The target was the Holliday junction resolvase RuvC from Bacillota.

Target sequence: MRCLGIAIKKNEIWYSVVDGEQMESALIYETGKQNYRAESQSLMMDFSNIFIELITKYRPNRVAYKLYLDTNIQQIPYMHYSLGVLNLVCLQNGIEARARSSTWITAGKKAKIIRFEKYFAQKKFTNEEMAATLVAWFELEE

Starting minibinder: SDAAIDAALALVERLEAIWDAVGGDNDPELKRILNAAIDEYDALRKERNGGKENSIYQLWLRDQ

Computed backbone of the complex, before any changes:
């Protein structure tokens, strides 16, 4: 199974592609980021093209993303616009997209995150790369 | 110490297995016990690292 995780920071769309049948055997296939111009007149099309490219290239079975609930009000339109377009693109391609907010991590998930640190200890993550990998990795949870 | 950290991790892993088996989301006492074990593990790890390292869970919360 292949899971695509998405995390947003400012004008950066960070992604992680995680392959595996279960969390314990998961491998990070690739991570990266795509930039966009906040002032672009074609902003919604730019988001659509970014997400179509990611889905076409990686052909994920599932998509998950970090949902930002307590973001700065000036950044809310850009973060939520991109995530809105992500949901639309996923729907049009028959892919389930799942939102993961700050309250998504229960006590059971906190315990599993400790193992994430051990499992991926050799990789140095940016915060956004880690968030994208986390949401993708948890899609392998039964 | 490393031995104490290993013991705390083993307890968290055991409690997580119980949590998964019984559906702990609906058990406030199991939730309290598991959170306490996680907090102890995090405290021991942070102490070993000189108090400067955030857990992945803390980093997840910070990037709102």
């Amino acid at each position: 199974m292949r899971c695509l995780g998405i995390a947003i920071k400012k004008n950066e769309i960070w992604y992680s592609v995680v392959d595996g049948e279960q969390m314990e055997s998961a491998l990070i296939y690739e991570t990266g980021k795509q930039n966009y111009r906040a002032e672009s007149q074609s902003l919604m099309m730019d988001f659509s093209n970014i997400f179509i490219e990611l889905i076409t290239k990686y052909r994920p079975n599932r998509v998950a993303y970090k949902l930002y609930l307590d973001t700065n009000i000036q950044q809310i339109p850009y973060m939520h616009y991109s995530l809105g377009v992500l949901n639309l693109v996923c729907l049009q391609n028959g892919i389930e997209a799942r939102a993961r907010s700050s309250t998504w991590i229960t006590a059971g998930k906190k315990a599993k995150i400790i193992r994430f640190e051990k499992y991926f200890a050799q990789k140095k993550f940016t915060n956004e790369e880690m968030a994208a990998t986390l949401v993708a990795w948890f899609e392998l949870e039964e | 110490s490393d031995a104490a950290i290993d013991a705390a991790l083993a307890l968290v892993e055991r409690l997580e297995a119980i949590w998964d088996a019984v559906g702990g989301d609906n058990d406030p006492e199991l939730k309290r016990i598991l959170n306490a074990a996680i907090d102890e593990y995090d405290a021991l790890r942070k102490e070993r690292n000189g108090g400067k390292e955030n857990s992945i869970y803390q980093l997840w919360l910070r990037d709102q």

Every structure here was computed rather than measured, so take each effect on binding as a prediction.

## Mutant 1

The binder with glutamate in place of Ile38, leucine in place of Ile56 and glutamine in place of Arg62 was predicted to underperform the starting design. Ile38, in helix 2, had rested against the target's Lys110, Ala111 and Ile114, while Ile56, in helix 3, covered a largely hydrophobic patch. The mutant could not be placed reliably. Burying a charge at 38 may have hurt, but no mutation was tested alone.

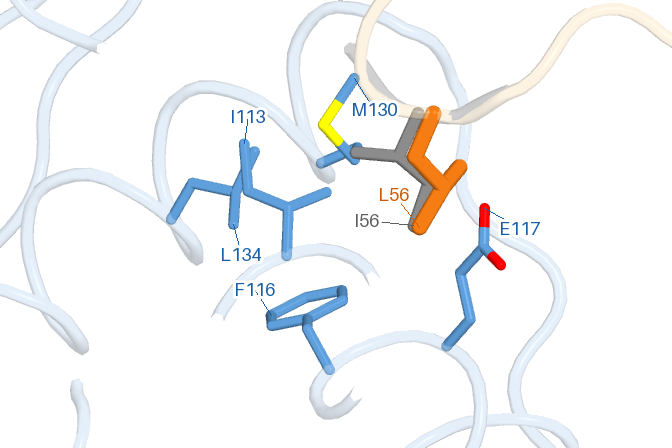
Leucine (new, orange) in place of Ile56 (old, gray), with target Ile113, Phe116, Glu117, Met130 and Leu134 in blue. The close-ups each come from a single predicted structure, whose polar contacts are dashed; the description keeps to bonds found in a majority of the models.

## Mutant 2

The predicted effect of aspartate in place of Glu13 and leucine in place of Arg45 was that binding got neither stronger nor weaker. Position 45 lost its salt bridge to target Glu117. Perhaps in compensation, binder Tyr41 hydrogen-bonded to that glutamate, and Asp13 settled against target Arg115.

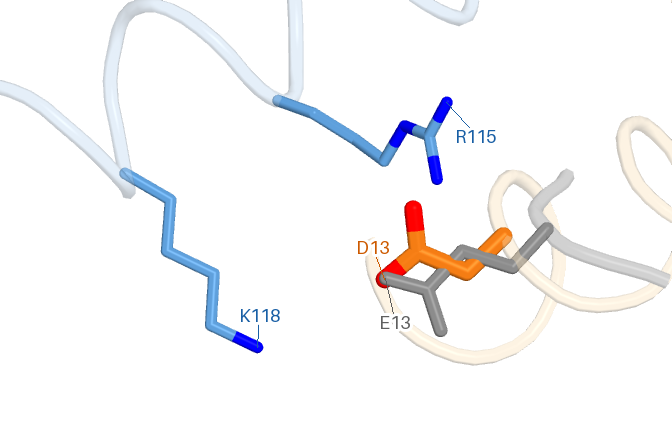
Aspartate in place of Glu13, with target Arg115 and Lys118.

## Mutant 3

Against the current lead, still the starting design, valine in place of Glu16 and methionine in place of Asp20 were predicted to make a poorer binder. Both helix 1 acids had formed salt bridges with target Lys112, and Glu16 another with target Arg115. Removing both charges beside this basic patch may have been costly, though no dependable pose emerged.

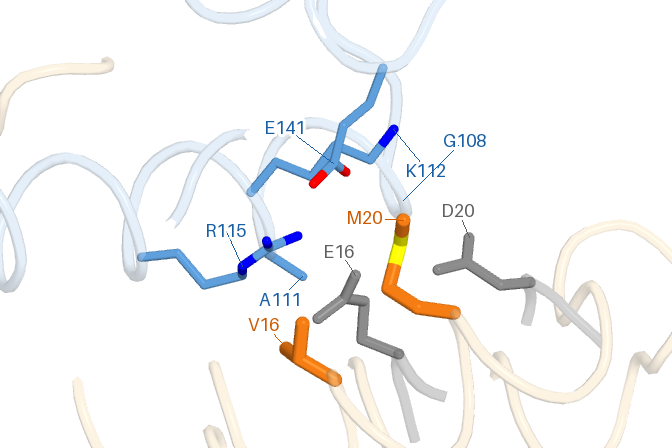
Valine in place of Glu16 and methionine in place of Asp20, with target Ala111, Lys112 and Arg115.

## Mutant 4

With serine in place of Glu13 and glutamate in place of Tyr57, engagement with the target was expected to be preserved. Glu13 had only grazed the target, so probably had little to lose. Position 57 gave up target Ile105 but stayed against target Lys110, a reasonable neighbor for an acid.

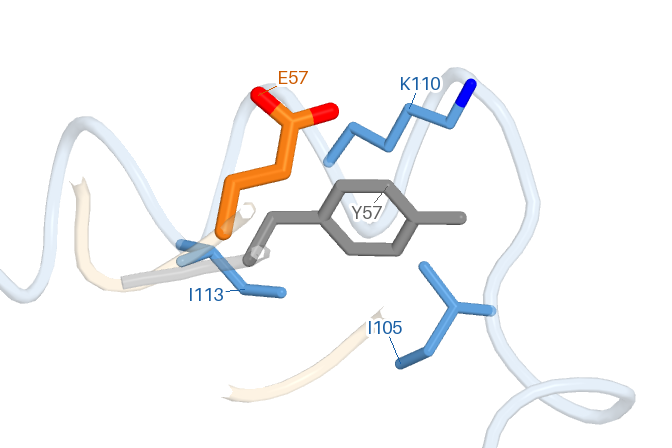
Glutamate in place of Tyr57, with target Ile105, Lys110 and Ile113.

## Mutant 5

Predicted affinity went down with leucine in place of Asn35, arginine in place of Tyr57 and lysine in place of Gln64. Of the three original residues, only Tyr57 had made substantial contact. Arginine there might have repelled target Lys110, but the modeled complex was too uncertain to tell.

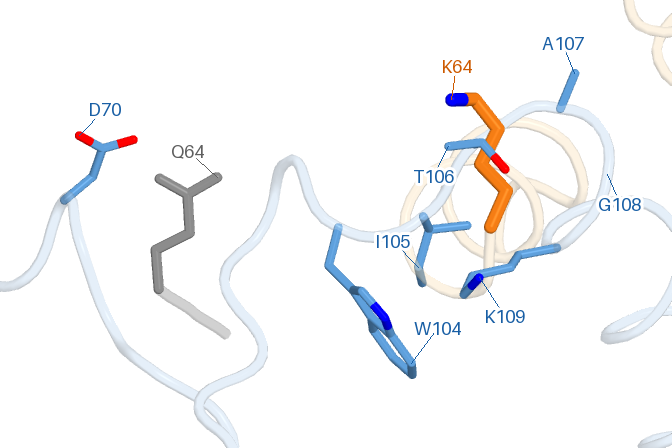
Lysine in place of Gln64, overlaid on the earlier design's pose, with target Asp70, Trp104 and Ile105.

## Mutant 6

The binder with valine in place of Leu34, leucine in place of Ile38 and histidine in place of Ile56 underperformed the current lead in the predictions. Leu34 and Ile38 had fitted along the target helix from Ala107 to Ile114. Even conservative swaps change shape and could have spoiled that fit, although without a trustworthy pose the histidine was equally suspect.

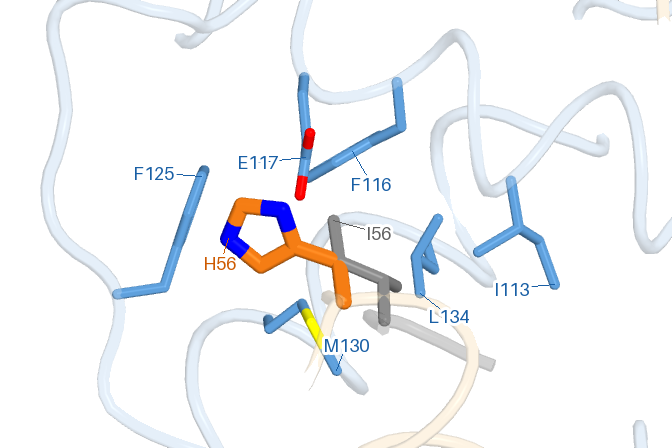
Histidine in place of Ile56, with target Ile113, Glu117, Met130 and Leu134.

## Mutant 7

Glutamate in place of Asp20, phenylalanine in place of Ile56 and leucine in place of Asp63 were expected to make binding neither stronger nor weaker. Glu20 kept the salt bridge to target Lys112, and the new ring reached target Phe120 and Phe125. Meanwhile, binder Trp60 lost its backbone hydrogen bond to target Lys66, so gains and losses may have canceled.

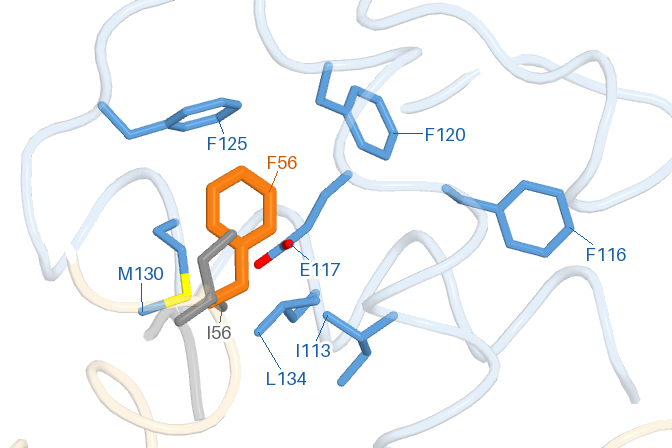
Phenylalanine in place of Ile56, with target Glu117, Phe120, Phe125 and Met130.

## Mutant 8

Against the current lead, phenylalanine in place of Glu16 and asparagine in place of Arg45 were predicted to leave a poorer binder. The old side chains had paired with opposite charges on target Lys112, Arg115 and Glu117. No reliable arrangement was found; crowding by the ring, or losing salt bridges from two helices at once, may have been responsible.

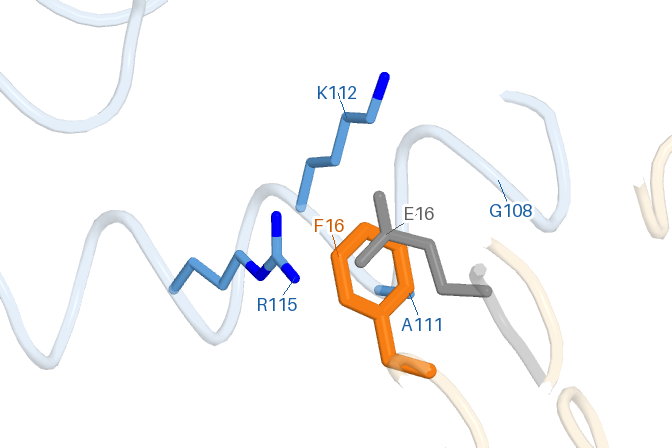
Phenylalanine in place of Glu16, with target Gly108, Ala111, Lys112 and Arg115.

## Mutant 9

When the binder took on tyrosine in place of Asn35 and lysine in place of Arg45, its predicted engagement was preserved. Lysine kept the positive charge and the salt bridge to target Glu117. Tyrosine lay against target Ala107 and Lys110, which asparagine had only brushed, with no evident benefit.

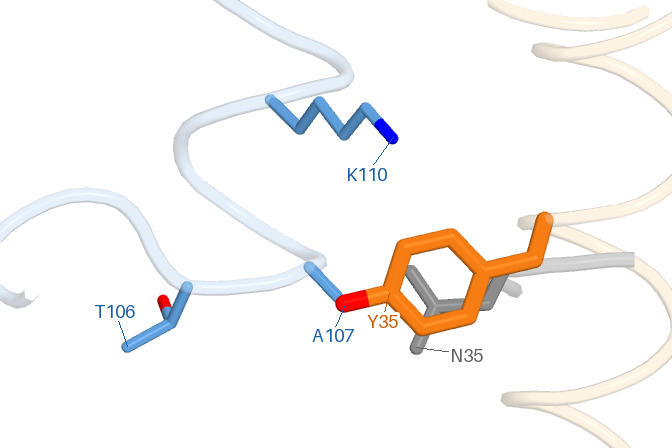
Tyrosine in place of Asn35, with target Thr106, Ala107 and Lys110.

## Mutant 10

Predicted affinity stayed the same with asparagine in place of both Asp25 and Asp63, two loop residues. Position 25 remained marginal. Position 63 shed a like-charge encounter with target Glu128 and met target Tyr68, but lost its backbone hydrogen bond to target Lys66, plausibly an even trade.

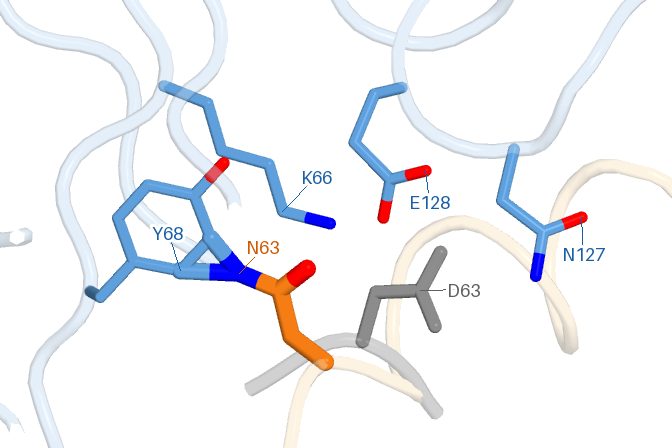
Asparagine in place of Asp63, with target Lys66, Tyr68 and Glu128.

## Mutant 11

The binder with glutamate in place of Lys31 and serine in place of Ile56 was predicted to outbind the current lead by a wide margin. Serine gave up much of the hydrophobic packing, but kept the backbone hydrogen bond to target Glu117 and added another hydrogen bond to it. Position 31 stayed peripheral, while binder Leu34, Asn35 and Tyr57 gained contacts. A small hydroxyl side chain suits a carboxylate partner and may have let the helices settle, though neither mutation was isolated. Both were carried forward.

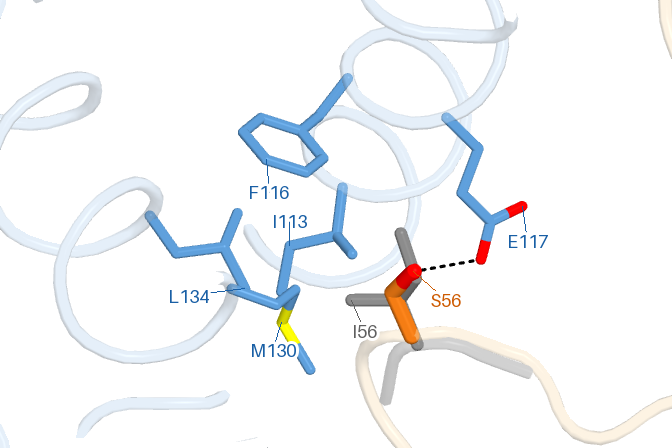
Serine in place of Ile56, with target Ile113, Phe116, Glu117 and Met130.

## Mutant 12

The predicted effect of tryptophan in place of Leu9 and phenylalanine in place of Glu31 was that binding got much weaker than the new lead's. Leu9 had only skimmed target Ile114 and Lys118, and Glu31 target Thr106 and Ala107. Such light contacts did not explain the drop, and the mutant had no credible pose. Perhaps the rings lacked room.

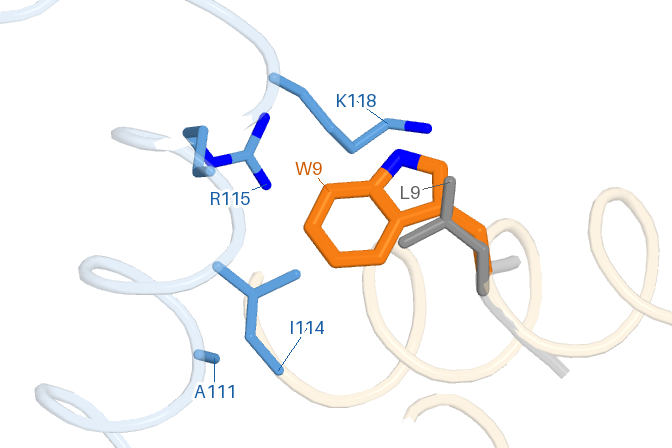
Tryptophan in place of Leu9, with target Ile114, Arg115 and Lys118.

## Mutant 13

Against the current lead, tyrosine in place of both Asn35 and Ser56, with proline in place of Leu59, was predicted to make a far poorer binder. Tyr56 reached target Phe120 but lost both hydrogen bonds to target Glu117. Pro59 made contacts of its own, yet proline tends to disrupt helices. These seemed likelier causes than Tyr35, which had been tolerated in mutant 9.

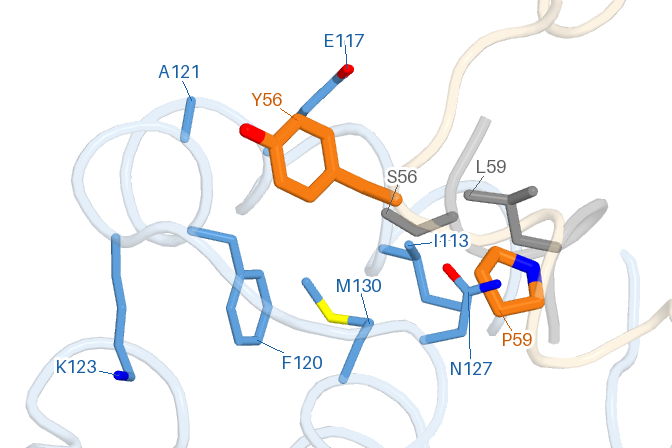
Tyrosine in place of Ser56 and proline in place of Leu59, with target Glu117, Phe120, Asn127 and Met130.

## Mutant 14

With valine in place of both Asn54 and Tyr57, engagement was expected to be enhanced. Val57 kept target Lys110 and Ile113 and added Ile114, suggesting that a compact, branched side chain fitted those aliphatic neighbors. Val54, in the loop, just reached target Glu117. Binder Glu16 lost its salt bridge to target Lys112, but the mutant, with both valines, became the current lead.

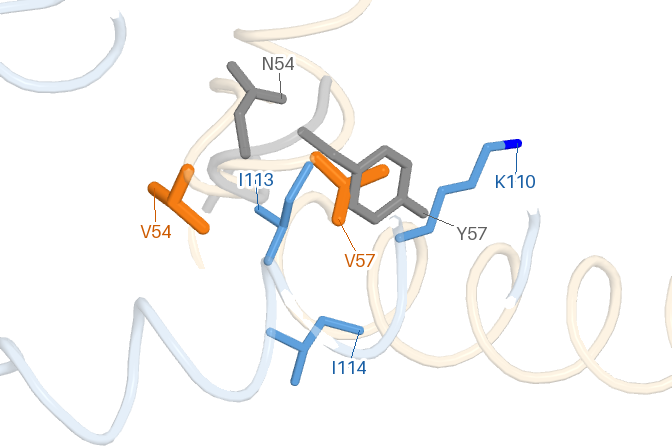
Valine in place of Tyr57 and Asn54, with target Lys110, Ile113 and Ile114.

## Mutant 15

Predicted affinity stayed level with asparagine in place of Gln58 and arginine in place of Leu59. Position 58 made no lasting contact either way. Where leucine had hardly touched, arginine hydrogen-bonded to target Asn127 and the backbone of target Phe125 and Thr126. Lost packing at binder Val57 and Trp60 may have offset this, and neither mutation was kept.

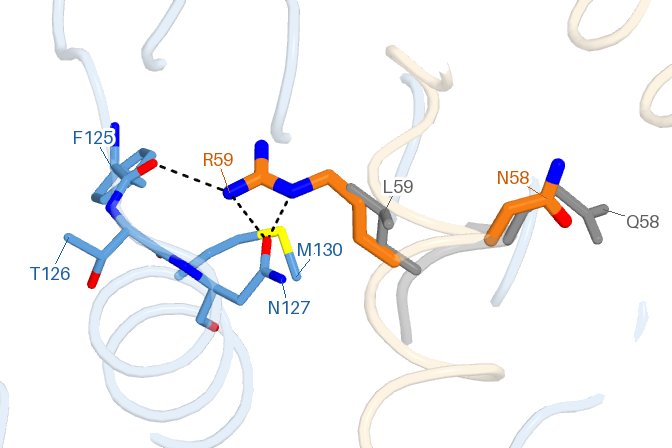
Arginine in place of Leu59 and asparagine in place of Gln58, with target Phe125, Thr126, Asn127 and Met130.

## Mutant 16

The binder with tyrosine in place of Val57 and phenylalanine in place of Trp60 was predicted to match the current lead, which stayed. Position 57 lost target Ile114. Phe60 retained most of tryptophan's partners, including target Ile105, Ala131, Leu134 and Val135, so a smaller ring apparently sufficed for this pocket.

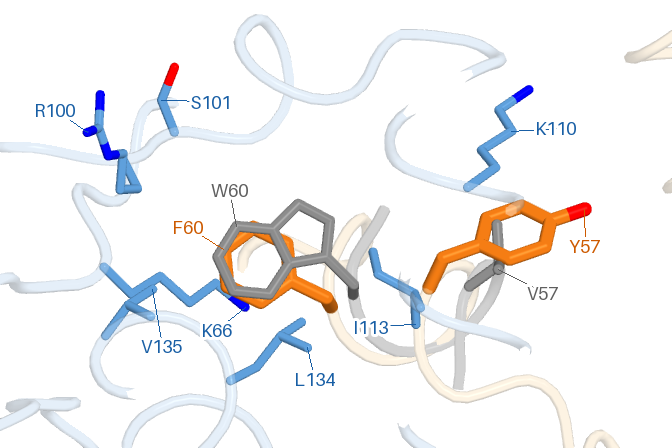
Phenylalanine in place of Trp60 and tyrosine in place of Val57, with target Lys66, Lys110, Leu134 and Val135.

## Mutant 17

The predicted effect of alanine in place of Glu16, arginine in place of Leu59 and phenylalanine in place of Trp60 was that binding got stronger. Arg59 again donated hydrogen bonds along target Phe125 to Asn127, and Phe60 occupied the hydrophobic pocket. Ala16 gave up the salt bridge to target Arg115, which was evidently dispensable here. Arg59 and Phe60 had each appeared in neutral mutants, so the gain could have come from alanine or from the combination. All three were kept.

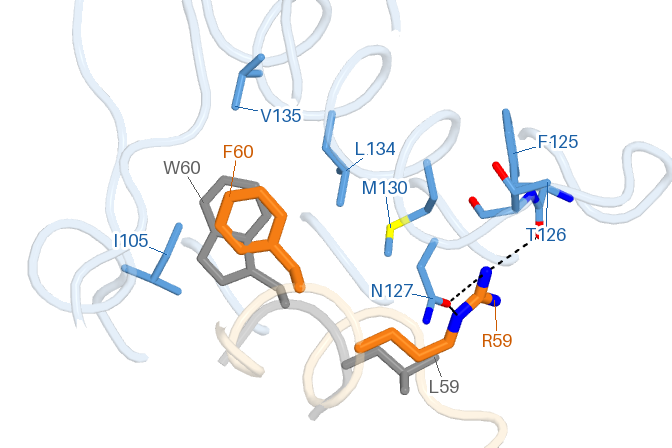
Phenylalanine in place of Trp60 and arginine in place of Leu59, with target Ile105, Phe125, Asn127 and Leu134.

## What the predictions favored

Mutant 17 was the best design overall, predicted to bind far better than the start. It carried Ala16, Glu31, Val54, Ser56, Val57, Arg59 and Phe60.

Final sequence: SDAAIDAALALVERLAAIWDAVGGDNDPELERILNAAIDEYDALRKERNGGKEVSSVQRFLRDQ

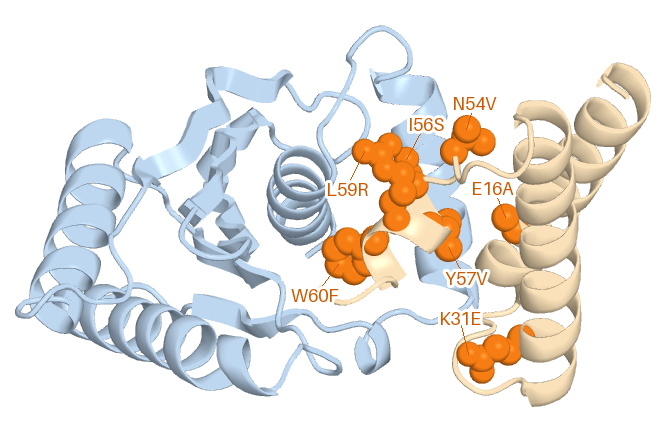
The final complex, with the target pale blue, the binder pale orange and side chains that differ from the start as orange spheres.

So what did this target want? On binder helix 3, the predictions favored a small hydrogen-bond donor at 56 facing target Glu117, and a compact hydrophobe at 57 against target Ile113 and Ile114. The best combination also had arginine at 59 reaching the target's loop backbone, and an aromatic ring at 60 among target Ile105, Leu134 and Val135.

The other helices kept hydrophobic Trp19, Leu34, Ile38 and Tyr41 along the target's Ala107 to Ile114 stretch. Complementary charges flanked them, with binder Glu13, Asp20 and Arg45 finally pairing with target Lys118, Arg115 and Glu117, respectively.

The predictions disfavored mutants that replaced Ile38, removed the acids at 16 and 20 together, or put large rings at 9, 16 or 31. The same went for arginine at 57, and for tyrosine at 56 with proline at 59. Because mutations always came in groups, each of these preferences remained an inference.